# Designing a minibinder for an FKBP-type prolyl isomerase

The target is an FKBP-type peptidyl-prolyl cis-trans isomerase from Pseudomonadota, or possibly one domain of it.

Target sequence: MRAGDIVAGTGDKAEPGKMVTVHYAGWLWENNKPTRMFDSSYKRGQPFEFLLGQGKVIKGWDEGVAYMKVGGKRALLIPPYLAYGARGNGRIIPPNATLFFEIELVGVR

Starting minibinder: DEAEEKIEELFDFLEEIPKEKIEVFPGLGELEDGDYALDILFRGVSDSEFEKIEKKIKSIMSSVFKIKKKKVKGPDFIVVRYIFEKIN

Predicted starting complex, target first:
Amino acid sequence: MRAGDIVAGTGDKAEPGKMVTVHYAGWLWENNKPTRMFDSSYKRGQPFEFLLGQGKVIKGWDEGVAYMKVGGKRALLIPPYLAYGARGNGRIIPPNATLFFEIELVGVR
Amino acid sequence: DEAEEKIEELFDFLEEIPKEKIEVFPGLGELEDGDYALDILFRGVSDSEFEKIEKKIKSIMSSVFKIKKKKVKGPDFIVVRYIFEKIN
């Protein structure tokens, strides 16, 4: 998995075992570029909250969000084995899809 | 296989719902082999309409999957996180 900070955060740190709140957008990654956006917290109308490091989300998120600081924004390039694998997800995520996410850490509690 | 057929049938049904009332996202949660997860956002759907939709989802999926769900209701929306656990 490849990860890079777009914006460094300055607030509370996302540690395993904490509840984190994120904004995000996710795209399929094809031919070295993002193609179709399949999900976004803005499309859902609310930020997404999860318990970090406990397998409550795809593995690429548990690995990629860890140790972000609030106010930070991180790009994640997630290979299939850390996402939806060979099965994909119905008509939304094709088999063996690499995913690109931009994730902003909004809160930690 | 039969699980894939039911997932296709589910999507055929969801695509019949007006696009302004529904948006479908991949489930983000941890899954066992054979399980399927899907998040659905409903907007402007009455309680009666929602019950009919869930009854149809159950009718499509329950022969192959045990259905677990977590529903969050807001002022003008309902979000349901579905986990469809394959029956062995």

All structures and binding effects described here come from computational prediction, not from laboratory measurement.

## Strands 1 and 2 and the loop between them

Round 1 combines E23->S and L28->F, and predicted affinity is far lower. In the parent, binder E23 on strand 1 forms a salt bridge with target K43. Binder L28, in the following loop, rests against target F48 and W61 and makes a backbone hydrogen bond with I58. Serine gives up the charge, and phenylalanine may crowd a site that suits leucine. The variant cannot be placed reliably, and neither substitution can be blamed alone.

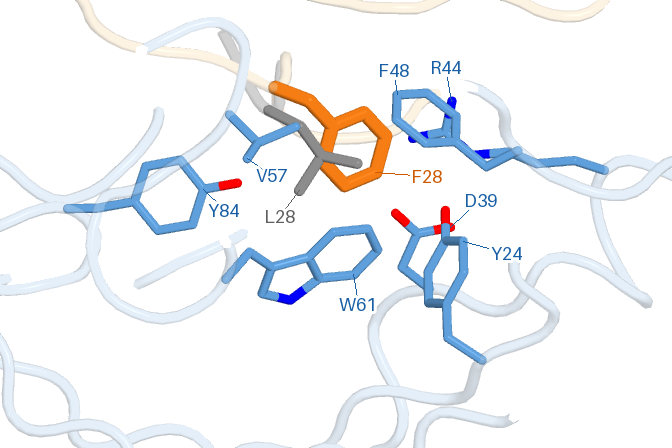
L28->F overlaid on the parent's pose near target F48, V57 and W61, with the old side chain gray, the new one orange and target residues blue. Only one of the repeated predictions is pictured each time, with dashes for its possible hydrogen bonds; the text counts only contacts that most of the models share.

Round 2 tries P26->W, which is predicted to be severely damaging. The binder's loop proline nestles among target F38, D39, Y84, N89, I92 and I93. With tryptophan, the model finds no dependable binding arrangement. The large indole probably cannot fit this mostly hydrophobic recess, and the loop also loses proline's rigidity.

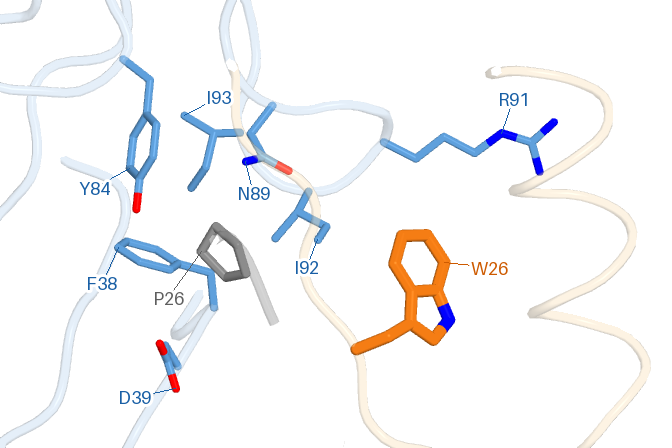
P26->W overlaid on the parent's pose, with target F38, Y84, I92 and I93.

In round 3, Y36->Q is predicted to be tolerated, with no gain to carry forward. Binder Y36, on strand 2, hydrogen-bonds to target N89 and lies against N89 and G90. Glutamine keeps the contact and bond with N89 and adds a bond to the G90 backbone, while binder E8 loses its backbone hydrogen bond with target R91. A polar amide seems an adequate stand-in for tyrosine here.

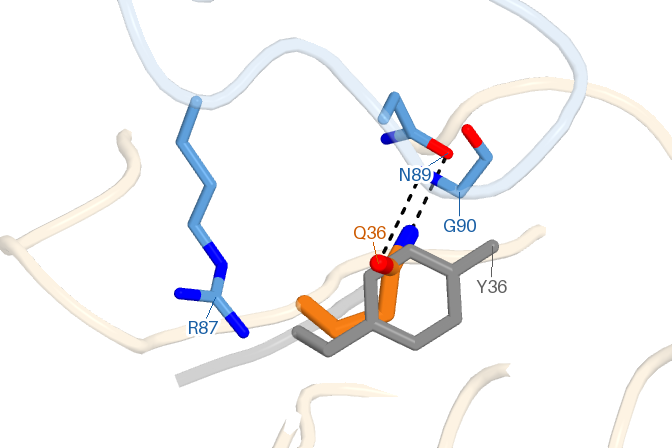
Y36->Q beside target R87, N89 and G90.

Round 4 makes D39->H and is expected to hurt binding. The binder's D39, on strand 2, sits against target R44 in a salt bridge. Histidine is bulkier and usually neutral, so it is a poor partner for arginine. Losing the charge pair is a likely cause, although the variant's placement is too uncertain to confirm it.

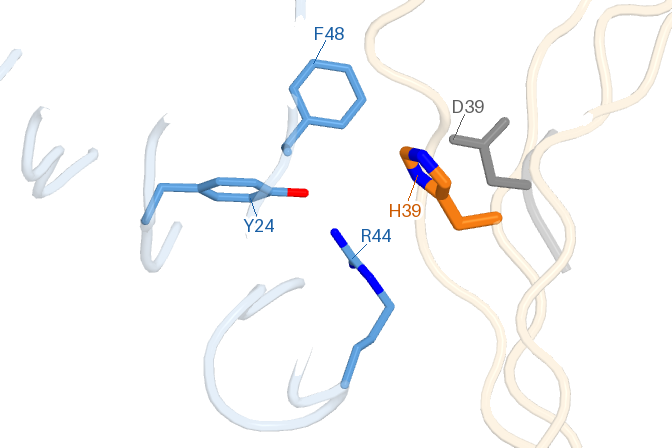
D39->H on the binder, with target Y24, R44 and F48.

D35->S, in round 5, is predicted to weaken binding sharply. Binder D35 lies just before strand 2 and has a backbone hydrogen bond with target R87. Serine could in principle keep such a bond, so this contact does not explain why the modelled complex becomes unreliable. Aspartate may shape the loop or complement the arginine's charge.

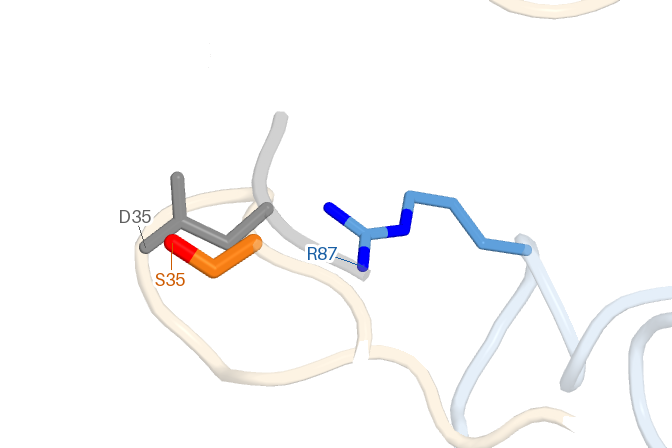
D35->S superimposed on the parent's pose, next to target R87.

Round 6 tests P26->Y, and predicted affinity is much lower. Tyrosine would have to occupy the proline's place among target F38, Y84, I92 and I93, and no trustworthy pose emerges. Together with the tryptophan result, this suggests that the recess needs a compact residue, however well an aromatic ring might match its lining chemically.

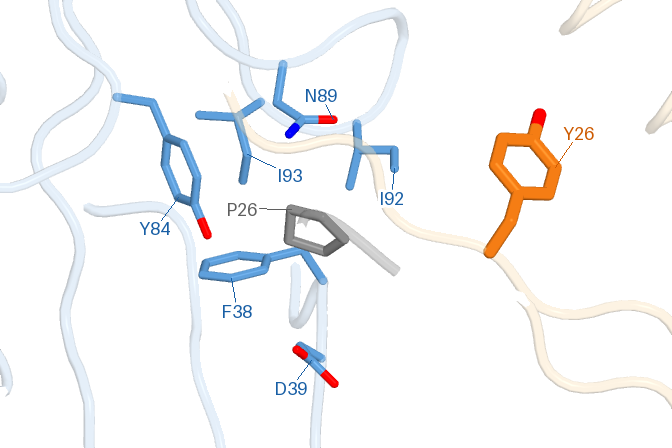
P26->Y placed on the parent's pose, among target F38, D39, Y84, N89, I92 and I93.

Round 7 introduces F25->E, which is expected to hurt badly. Binder F25, on strand 1, lies against target D39, K43 and R44. An acid might seem suited to the basic pair, but the variant has no well-defined placement. The ring probably works by covering their long side chains, whereas glutamate offers less surface and brings negative charge near the target's D39.

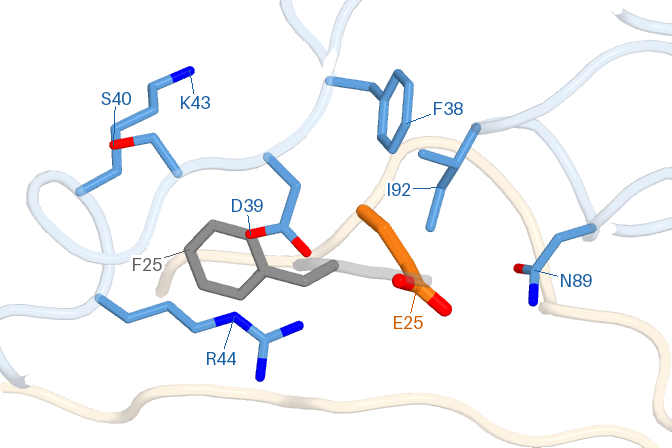
F25->E overlaid on the parent's pose, with target D39, K43 and R44.

## Helix 1 and the sheet

Round 8 pairs E15->M with Y36->H. Predicted affinity is essentially unchanged, and the parent stays. Binder E15, on helix 1, has a salt bridge with target R91, which methionine only grazes. Histidine at binder position 36 leans on target R87 in place of tyrosine's contacts with N89 and G90. Neither original interaction appears essential in this combination, perhaps because binder E8 and D12 also pair with R91.

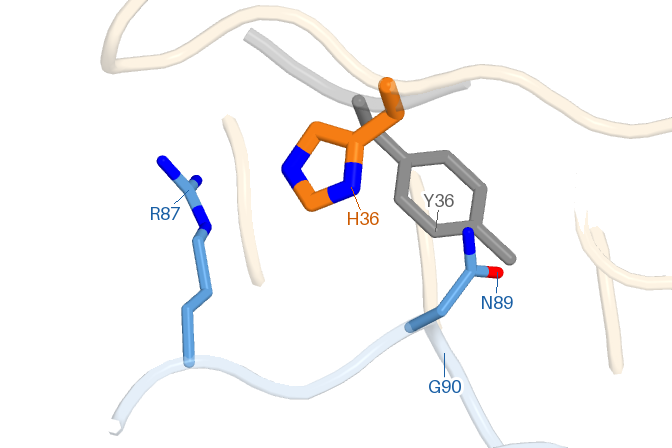
Y36->H with target R87, N89 and G90.

In round 9, E23->Q and R81->Q together are predicted to weaken binding. The first removes the charge that pairs with target K43. The second shortens a strand 4 side chain that rests on target F48, where arginine can offer both nonpolar surface and a cation for the ring. Either loss could matter, and the variant's uncertain pose does not separate them.

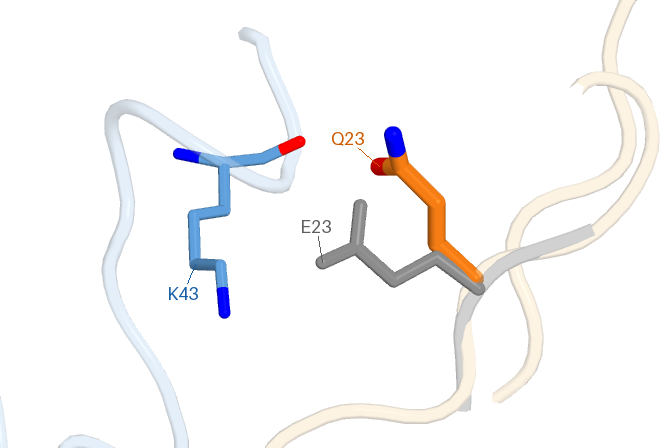
E23->Q superimposed on the parent's pose, beside target K43.

Round 10 brings L41->W, and predicted affinity is lower. Binder L41, on strand 2, only brushes target K43 and R44. Tryptophan might have filled that gap, but the model no longer settles on a convincing complex. One possibility is that its bulk disturbs the neighboring interactions with those basic residues.

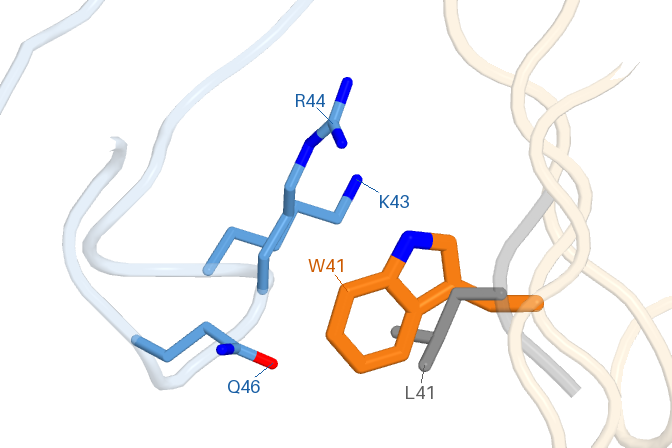
L41->W near target K43, R44 and Q46.

For round 11, L38->R is predicted to be highly damaging. The binder's L38, also on strand 2, makes only glancing contact with target N89 and I92, too little to explain the effect, and the variant's position is unresolved. Leucine may support the binder's own fold, or arginine may be unwelcome beside hydrophobic I92.

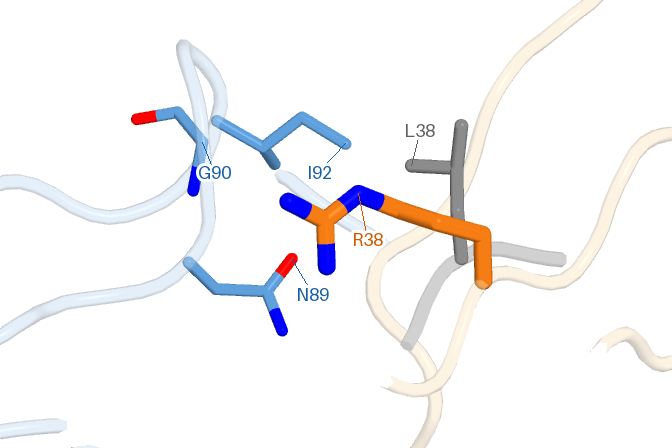
L38->R with target N89, G90 and I92.

Round 12 tries F11->Q, which is predicted to be tolerated and is not adopted. Binder F11, on helix 1, covers target G90, R91 and I92. Glutamine gives up I92 but stays against the others and hydrogen-bonds to the R91 backbone. Elsewhere, binder P26 gains a backbone hydrogen bond with target R44, while binder E8 and Y36 lose their hydrogen bonds with R91 and N89, respectively. The gains and losses appear to balance.

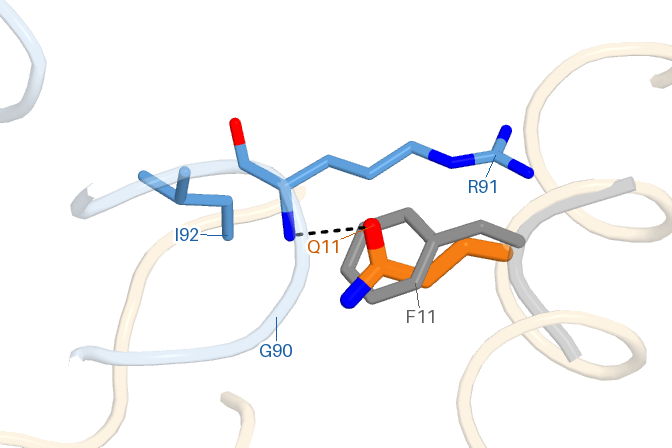
F11->Q against target G90, R91 and I92.

## Strand 4 and the surrounding interface

Round 13 makes F77->K, which is predicted to be advantageous and becomes the new parent. On strand 4, binder F77 has only marginal contact with target Q46, and lysine is similarly peripheral, near R44 and G45. Binder R81 also moves close to target R44, a pairing of like charges. These contacts do not account for the gain, though lysine may suit an exposed edge better than a greasy ring does.

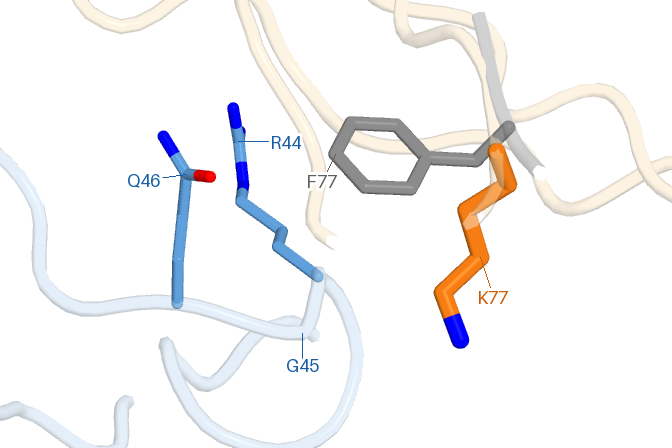
F77->K near target R44, G45 and Q46.

Round 14 combines D12->R and E23->M, and predicted affinity is far lower. Binder D12, on helix 1, forms a salt bridge with target R91, so arginine would turn attraction into repulsion. Binder E23 only skims target K43 in this parent, but methionine still removes a complementary charge. The reversal is a plausible culprit, although the substitutions are not separated and no credible pose is available.

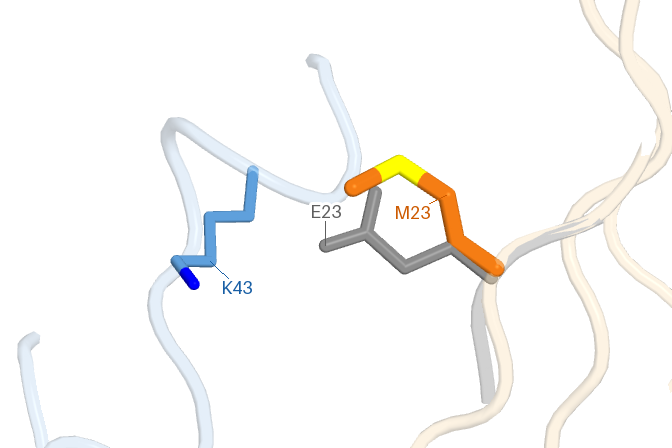
E23->M overlaid on the parent's pose, next to target K43.

G27->I, in round 15, is predicted to strengthen binding and joins K77 in the parent. This binder loop position keeps its backbone hydrogen bond with target Y84, and the new side chain adds no direct contact. Instead, binder V24 comes to rest on target I92 and binder E32 gains a backbone hydrogen bond with R87, while binder E30 leaves target G55. Isoleucine may restrict the flexible loop to a shape that fits better.

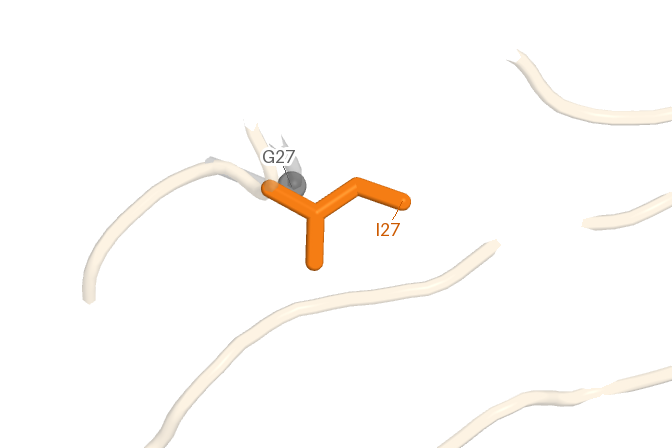
G27->I, with no target residue close enough to be drawn.

Round 16 tests Y36->L, which is expected to hurt. Leucine still touches target N89 but loses the hydrogen bond to it and the contact with G90. Binder P26 also draws away from target Y84 and N89, and binder E32 loses its bond with R87. Since glutamine and histidine (the latter alongside E15->M) are tolerated in an earlier parent, the position seems to favor polar character more than any particular bond.

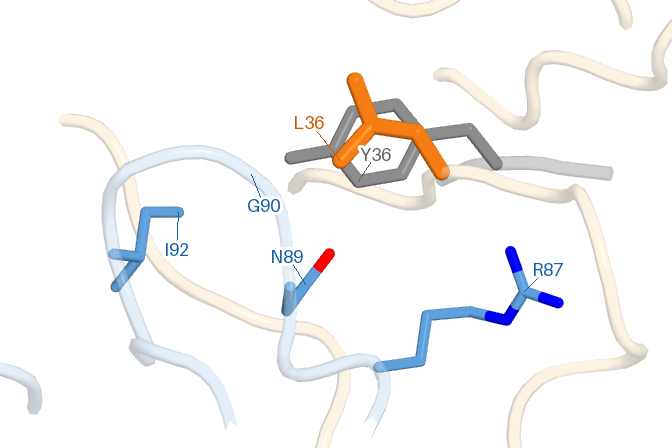
Y36->L with target R87, N89, G90 and I92.

With E8->Y in round 17, predicted affinity is lower. Binder E8, on helix 1, holds target R91 through a salt bridge and a backbone hydrogen bond, whereas tyrosine hardly reaches it. The bond between binder E32 and target R87 disappears too. Because rounds 3 and 12 lose E8's hydrogen bond with little effect, the charge is probably the more important contribution.

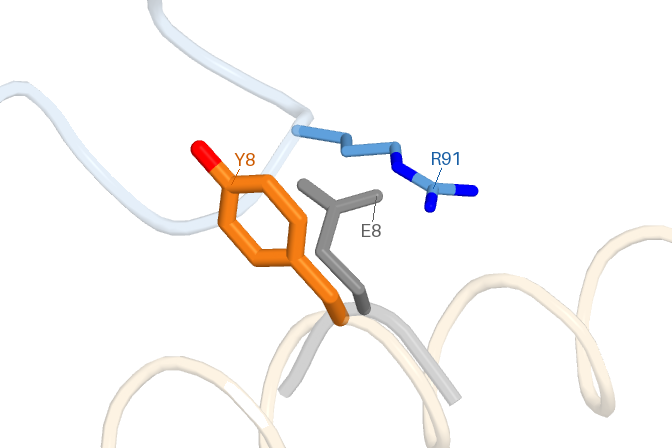
E8->Y beside target R91.

Round 18 introduces G29->Y, and binding is predicted to weaken greatly. Binder G29 follows L28 in the loop, just within reach of target K56 and V57. The variant yields no reliable complex. There may be no room for a ring here, or the loop may need a backbone conformation that glycine adopts most easily.

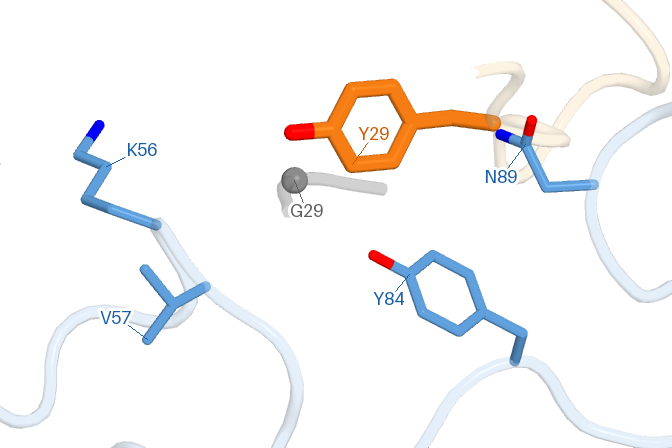
G29->Y laid over the parent's pose, with target K56, V57, Y84 and N89.

Round 19 pairs E32->P with V79->Q, a combination that is expected to help and is kept. Proline retains the binder loop's backbone hydrogen bond with target R87 and may stiffen that segment. On strand 4, valine scarcely meets target R44, while the longer, polar glutamine hydrogen-bonds to Q46. Binder R43 gains a bond to the target K43 backbone, and binder A37 loses its backbone bond with N89. Either substitution, or both, could supply the gain.

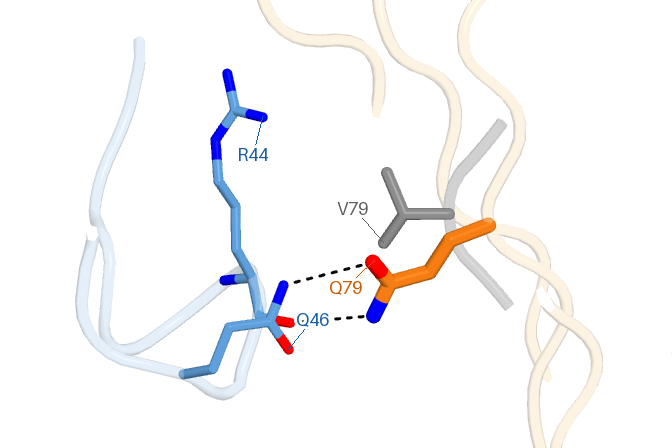
V79->Q with target R44 and Q46.

## The whole interface

The best design carries G27->I, E32->P, F77->K and V79->Q. Its predicted affinity is far higher than that of the starting design, and its interface is modelled with confidence.

Final minibinder: DEAEEKIEELFDFLEEIPKEKIEVFPILGELPDGDYALDILFRGVSDSEFEKIEKKIKSIMSSVFKIKKKKVKGPDKIQVRYIFEKIN

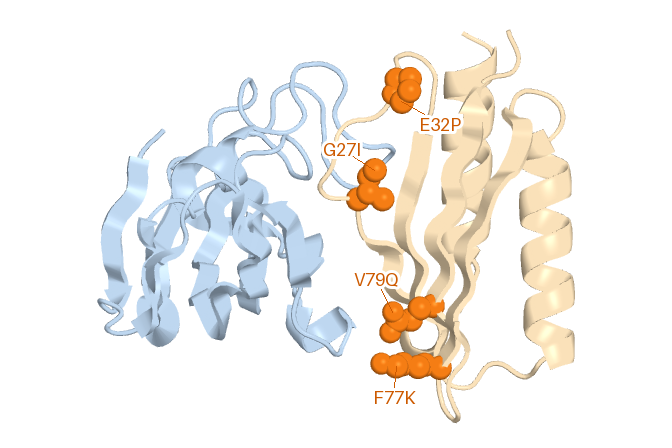
The final complex, with the target pale blue, the binder pale orange and side chains that differ from the start as orange spheres.

The predictions favor a closely fitted binder loop. Compact P26 occupies the recess lined by target F38, Y84, I92 and I93, and L28 meets target F48 and W61 while bonding to the I58 backbone. The model prefers isoleucine to glycine at binder position 27, but keeps glycine at 29 and aspartate at 35. Large aromatics at 26 or 29 are best avoided.

Around the loop, the predictions favor acids facing the target's basic residues: binder D39 for R44, E8 and probably D12 for R91, and probably E23 for K43. Binder F25 supplies a ring against target K43 and R44 that glutamate cannot replace. Binder positions 11 and 15 appear more forgiving, and 36 accepts polar side chains better than leucine.

On strand 4, the favored residues are polar: lysine at binder position 77 and, with its contribution not isolated from P32, glutamine at 79 facing target Q46. The predictions disfavor arginine at binder position 38 and tryptophan at 41, even though the leucines there hardly contact the target.